Shaping a minibinder against a PaRep2b domain-containing protein

The target is a PaRep2b domain-containing protein from Thermoproteaceae, or possibly one domain of it: MGSLRLIDVRGVEVDVGDRRHVVDVLGGGAQSEEGRSGRTLLRITIAAEVDGVRRDYIMTFGRYGRNNAAVGYAVARADAPGGREADAERLSALIKALTGREPRIRRMKDGTIMIECGREHLEGFMRYAELAEAIARWLEETGRRGGRRAGADR

The starting binder has 66 residues: EEYKELESKYYIVTLSSGQKVEALVTFYEDSNGNRFSFVYMAGAKTGDEVEDYVDQALDKIEKILQ

Co-folded model of the target and the binder:
């Protein structure tokens, strides 16, 4: 069960690289949904203000590969204040504030910036009451907790 | 549960629509030595577009890596 609350994350300072950011979380939730390919996805939505910029951030998790690995991703918005680079940095600060860990940044030649999270970030998100039950359910429904459940591709 | 990044490679992937997009394939290894990959696609604007492209790209990349 999550013991923290998203709405209590206010005025939290984090460093991303050599820049400091201030994170205020306004709310959020998580839900599973079926992707177009039939993959069961987890959508985590966080309404937050980072450095005075208010945005709804959506992180999507899926299970991929033979390992059934949990991988999360988001796309930096070109139309956000400061463009993709600033948007990616604000999302990185938000993720670090909530989970204690920076995400990975993936840059494409056309300027696209992807923000990647792993299982460690998802476990950090699960500490929050608004997110915990949906994340735990998604992990169980899609996963192989204990290694021997359904989806045996071992 | 944490995955170590091994390497990343860029590919040009042709989607079912005929559109060619740059893909970044990242290879990972867990603590038990099990490997997997994930694909990021240039041009995606939303999470739905990412998921749509990932499935198409993973199918093609996995066939190449067989």
């Amino acid at each position: 069960m999550g013991s923290l609350r998203l709405i209590d994350v206010r005025g939290v300072e984090v460093d991303v690289g050599d820049r400091r950011h201030v994170v205020d979380v306004l709310g959020g939730g998580a839900q599973s949904e079926e992707g177009r390919s039939g993959r069961t996805l987890l959508r985590i939505t966080i309404a937050a203000e980072v450095d005075g910029v208010r945005r709804d951030y959506i992180m999507t998790f899926g299970r991929y590969g033979r390992n059934n690995a949990a991988v999360g991703y988001a796309v930096a918005r070109a139309d956000a204040p400061g463009g993709r680079e600033a948007d990616a940095e604000r999302l990185s600060a938000l993720i670090k504030a909530l989970t204690g860990r920076e995400p990975r940044i993936r840059r494409m030649k056309d300027g696209t910036i992807m923000i990647e999270c792993g299982r460690e970030h998802l476990e950090g998100f699960m500490r929050y009451a608004e997110l915990a039950e949906a994340i735990a359910r998604w992990l169980e429904e899609t996963g192989r907790r204990g290694g021997r459940r359904a989806g045996a591709d071992r | 549960e944490e995955y170590k990044e091994l390497e990343s490679k860029y590919y040009i992937v042709t989607l079912s629509s005929g559109q060619k997009v740059e893909a970044l394939v990242t290879f990972y290894e867990d603590s038990n030595g099990n490997r997997f990959s994930f694909v990021y696609m240039a041009g995606a604007k939303t999470g739905d577009e990412v998921e749509d492209y990932v499935d198409q790209a993973l199918d093609k990349i996995e066939k190449i890596l067989q």

The site lies mostly on the target's strands, where hydrophobic and aromatic residues such as Y64, V71, Y73, M108 and M114 mix with charged ones such as R36, R39, R106 and E116. All structures and outcomes here are computed, not measured. Each trial edits the best design so far, called the reference. The first reference is the starting binder, which cannot be placed reliably on the target.

Trial 1 makes F38S in the binder's third strand, where the phenylalanine has no assignable contacts. Upon this edit, the complex is predicted to form less readily. The variant also lacks a reliable pose, so contacts cannot explain the result.

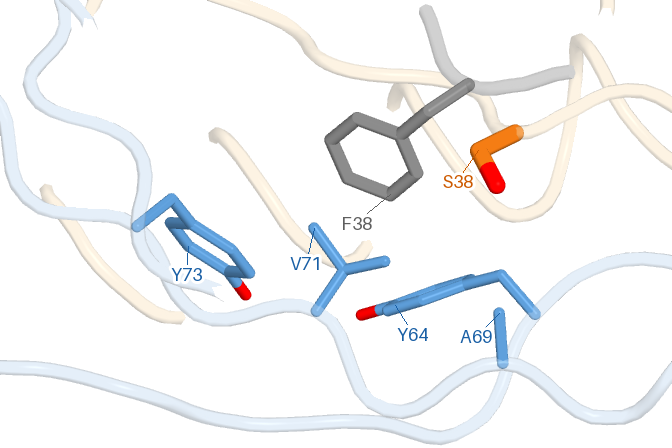
F38S near target Y64, V71 and Y73, with the old side chain gray, the new one orange and target residues blue. Each close-up shows one of several predicted models, with close polar atoms joined by dashes; the text follows the consensus of the predictions, so the two can differ.

Trial 2 makes V50Y in the binder's helix, where the valine's partners are likewise unknown. It yields a binder expected to grip less firmly than the reference. No dependable pose emerges to suggest why.

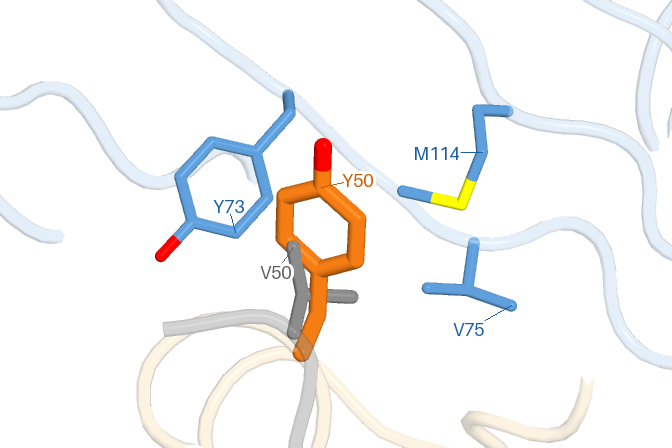
V50Y near target Y73, V75 and M114.

Trial 3 makes T26Q, replacing a second-strand threonine with no assignable partners. The edit weakens predicted binding. The placement remains uncertain, as does the cause, and the starting binder stays the reference.

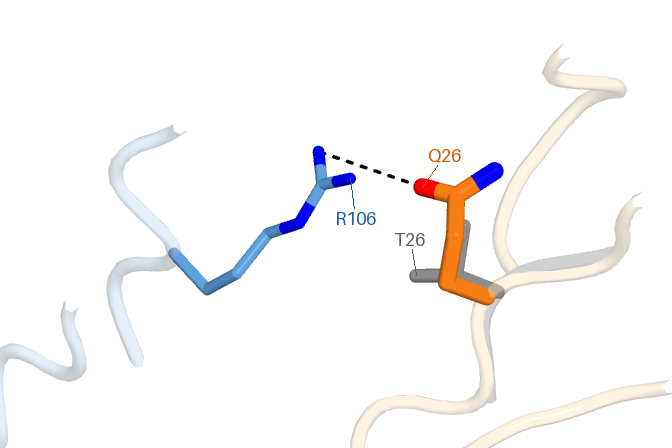
T26Q near target R106.

Trial 4 returns to the third-strand phenylalanine with F38R. Upon this edit, the complex is predicted to form far more readily. The binder now has a defined pose, with R38 lying against target V71 and forming a salt bridge with target E116. Since serine did not help, the gain probably comes from arginine's reach and charge more than from removing the ring. This variant becomes the reference.

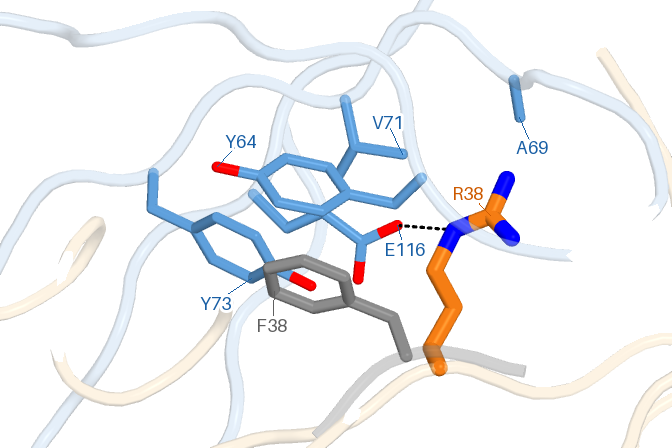
F38R near target Y64, V71, Y73 and E116.

Trial 5 makes V50L, where the valine rests against target Y73, V75 and M114. The resulting binder is expected to grip far less firmly. The pose is lost, perhaps because a larger side chain is hard to seat among this reference's surrounding residues.

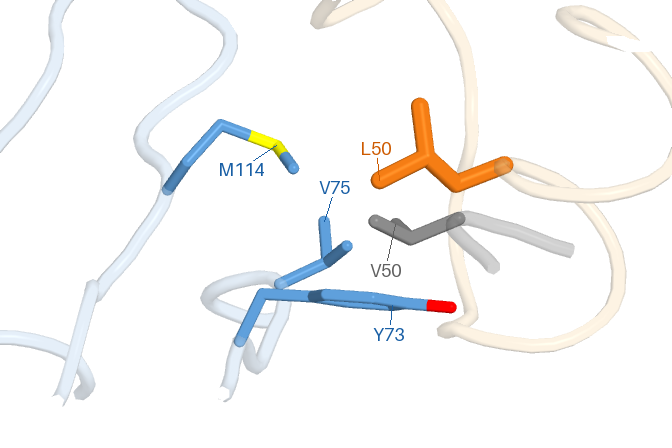
V50L near target Y73, V75 and M114.

Trial 6 combines E22A, Y40F, K45Y and E62R. In the reference, E22 pairs with target K109, while Y40 nestles among target Y73, R106, M108 and M114 and hydrogen-bonds to E116. Binder K45 grazes target V75, and E62 grazes target G65 and R66. Together the edits greatly weaken predicted binding, leaving no reliable pose. Losing the salt bridge or the tyrosine hydroxyl could matter, but neither change is isolated.

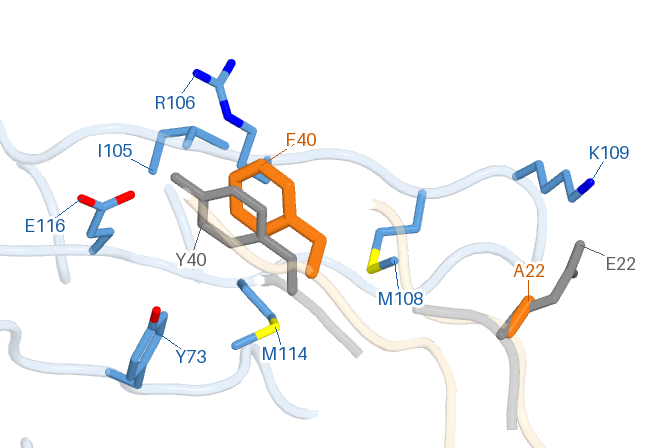
Y40F and E22A overlaid on the reference pose, near target Y73, R106, K109 and E116.

Trial 7 makes V39M in the third strand, where the valine's backbone hydrogen-bonds to target Y73. With this edit, the modelled complex forms far less readily. The binder loses its placement, possibly because the β-branched valine helps hold the strand in shape for that bond.

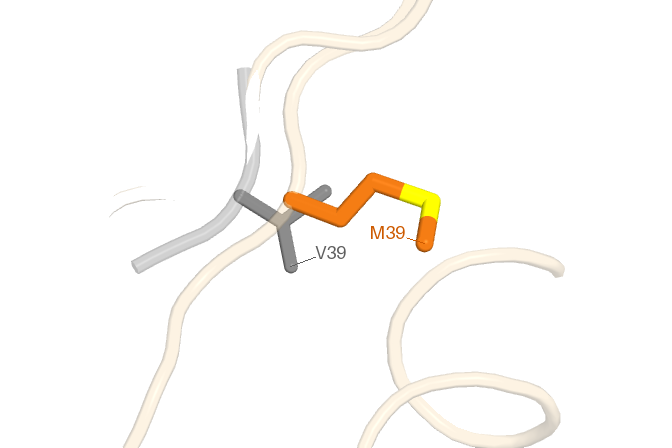
V39M, with no target residue close enough to be drawn.

Trial 8 makes G47Q at a helix glycine with no consistent target contact. It yields a binder predicted to grip far more firmly. Q47 lies against target I58 and hydrogen-bonds to target T60 and the backbone of Y73 and V75. Elsewhere, the backbone of binder K45 bonds to target R77, and binder E51 pairs with target R43 but also approaches the like-charged E33. The amide probably anchors the helix where glycine had nothing to offer. G47Q is carried forward.

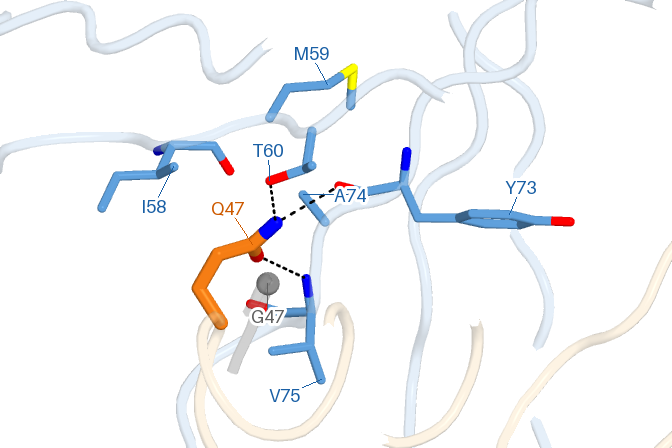
G47Q near target I58, T60, Y73 and V75.

Trial 9 combines Y3V, Y40D, M41F and Q47R. Binder Y3 leans on target R104, M41 brushes target M108, T112 and M114, and Y40 and Q47 make the contacts already described. The set greatly weakens predicted binding, and no pose can be trusted. Losing the Y40 ring or the Q47 amide is a plausible cause, though the effects cannot be separated.

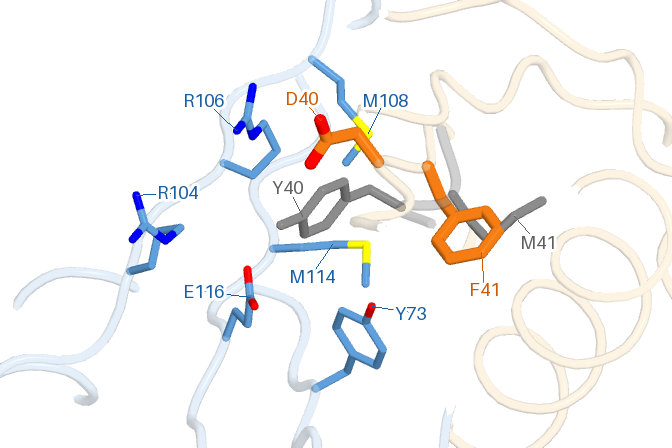
Y40D and M41F overlaid on the reference pose, near target Y73, M108, M114 and E116.

Trial 10 makes L58Y in the helix, where the leucine touches target R39 and Y64. Upon this edit, the complex is predicted to form more readily. Y58 sits against target Y64 and Y73 and hydrogen-bonds to the latter, while binder E62 gains a bond to the backbone of target G65. A ring with a polar tip seems to suit these target tyrosines. L58Y joins the reference.

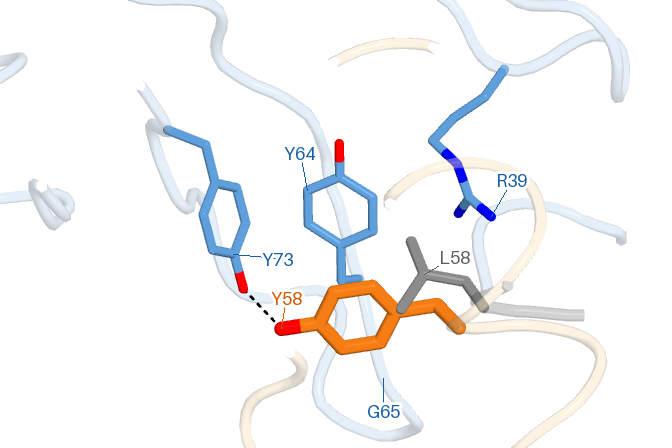
L58Y near target R39, Y64, G65 and Y73.

Trial 11 combines S37Y and M41V in the third strand with V50L and E51T in the helix. S37 has no steady partner, M41 brushes target M108, T112 and M114, and V50 rests on target Y73, V75 and M114. Binder E51 bonds to target T60 and R43, close to E33. The edits yield a binder expected to grip more firmly.

Y37 and V41 make only light contact, while L50 adds target A74 to the valine's partners. T51 keeps the bond to target T60 and sheds both charge interactions. Binder D55 trades bonds to target S37 and R39 for one to Y64. Relief of repulsion may help, but no single edit can be credited. Since V50L alone fared badly in trial 5, its effect seems to depend on its surroundings. All four edits are kept.

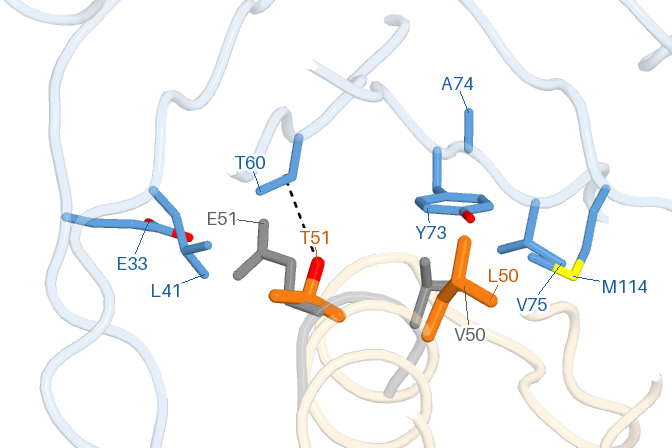
V50L and E51T near target E33, T60, Y73, A74, V75 and M114.

Trial 12 makes L24Y in the second strand, where the leucine lies against target R106 and M108. The edit has essentially no effect on predicted binding. Y24 retains only target M108, a loss perhaps offset by new helix contacts. The reference stands.

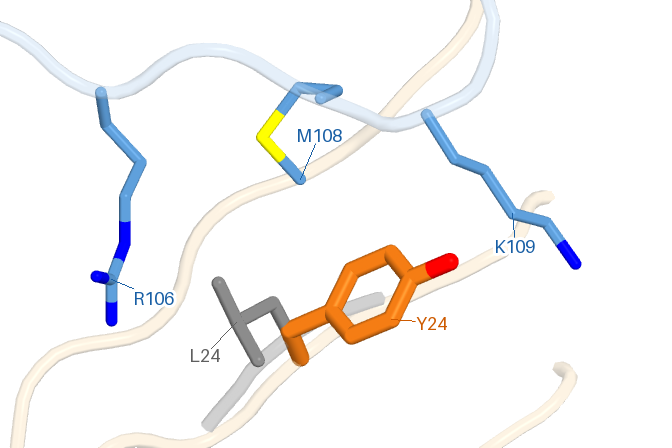
L24Y near target R106, M108 and K109.

Trial 13 makes T14E at a first-strand position with no lasting target contact. The modelled complex forms about as readily. The glutamate finds no partner either, which probably explains the result, and it is not kept.

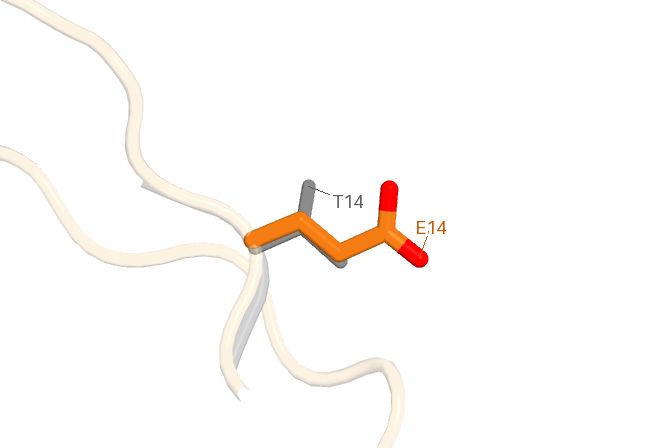
T14E, with no target residue close enough to be drawn.

Trial 14 makes E1Q at the binder's N-terminus, which skims target R101, R104 and E120. The variant is predicted to grip about as firmly. Q1 bonds through its backbone to target R104 and E120, but a probably mobile terminus may gain little from this. E1 stays.

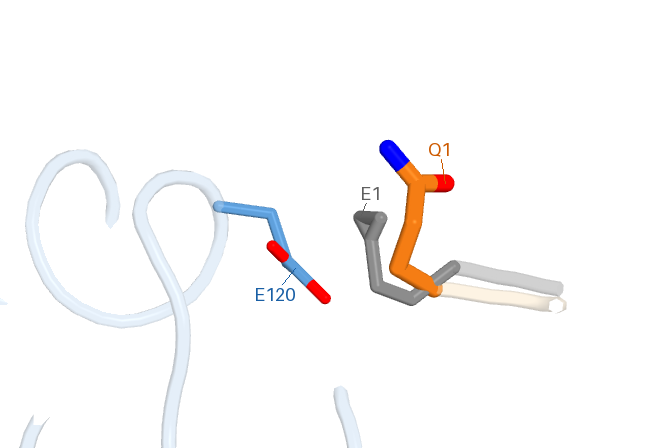
E1Q near target E120.

Trial 15 makes Y10F in the first strand, where the ring rests on target K109. The edit leaves predicted binding about the same. Phenylalanine preserves the contact, suggesting that the hydroxyl is dispensable. The reference keeps Y10.

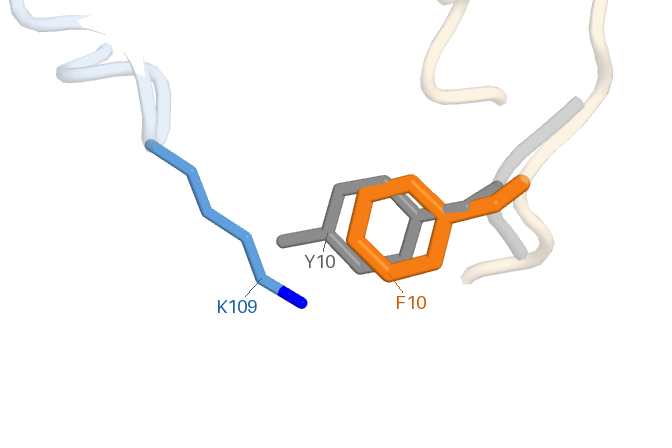
Y10F near target K109.

Trial 16 makes D52Q in the helix, where the aspartate forms a salt bridge with target R36. The complex is expected to form about as readily. Q52 only grazes that arginine, and shifts in hydrogen bonding elsewhere may compensate. The edit is set aside.

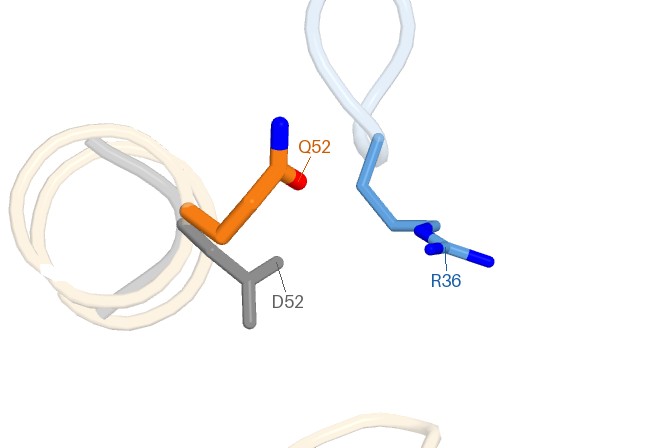
D52Q near target R36.

Trial 17 makes G43N in a loop whose backbone hydrogen-bonds to target D110 and T112. It yields a binder with much the same computed grip. Those bonds persist, presumably because they need no particular side chain. G43 is retained.

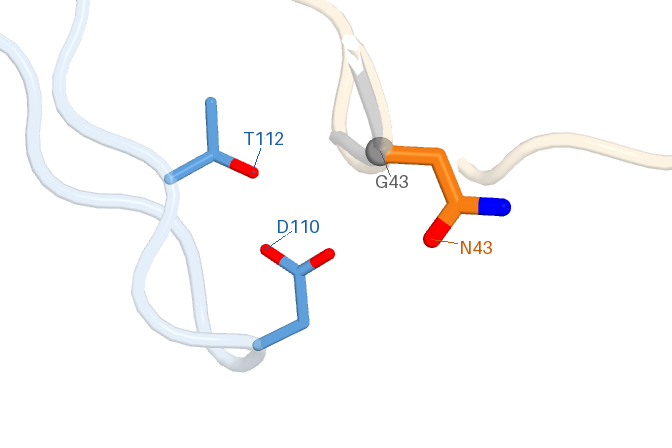
G43N near target D110 and T112.

Trial 18 makes E22F in the second strand, where the glutamate pairs with target K109. The edit has no appreciable effect on predicted binding and is not kept. F22 finds no steady partner, so the salt bridge appears dispensable here, and its loss alone is unlikely to explain trial 6.

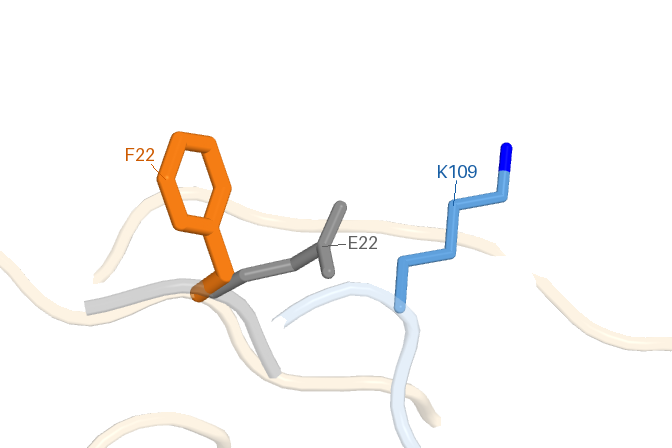
E22F near target K109.

The best design is that of trial 11, which carries S37Y, F38R, M41V, G47Q, V50L, E51T and L58Y and is predicted to bind far better than the start: EEYKELESKYYIVTLSSGQKVEALVTFYEDSNGNRFYRVYVAGAKTQDELTDYVDQAYDKIEKILQ

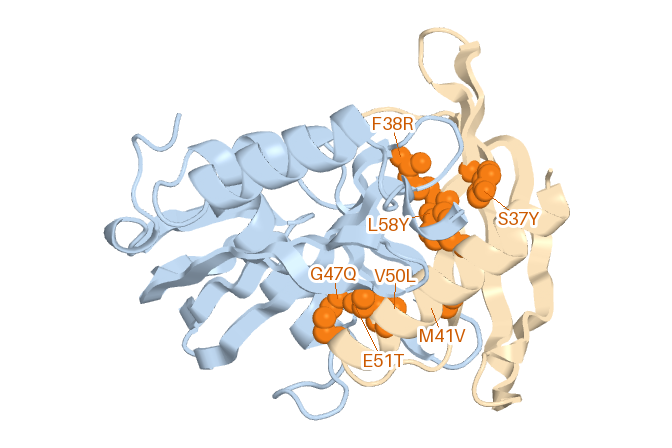
The final complex, with the target pale blue, the binder pale orange and side chains that differ from the start as orange spheres.

The predictions favor a binder that engages this target with both its third strand and its helix. Single edits support arginine at 38 to pair with target E116, glutamine at 47 to bond with target T60 and nearby backbone, and tyrosine at 58 against target Y64 and Y73. They also favor keeping valine at 39. Tyrosine at 40 and threonine at 51 look well suited, though that evidence comes from combined edits. Position 50 takes an aliphatic side chain whose acceptable size seems to depend on its neighbors.

Binder acids such as D48, D59 and E62 complement target arginines, but not every salt bridge matters: positions 22 and 52 tolerate the uncharged replacements tried singly. The predictions argue against serine at 38, methionine at 39 and replacing Y40 and Q47 together, and, with less certainty, against glutamine at 26 and tyrosine at 50.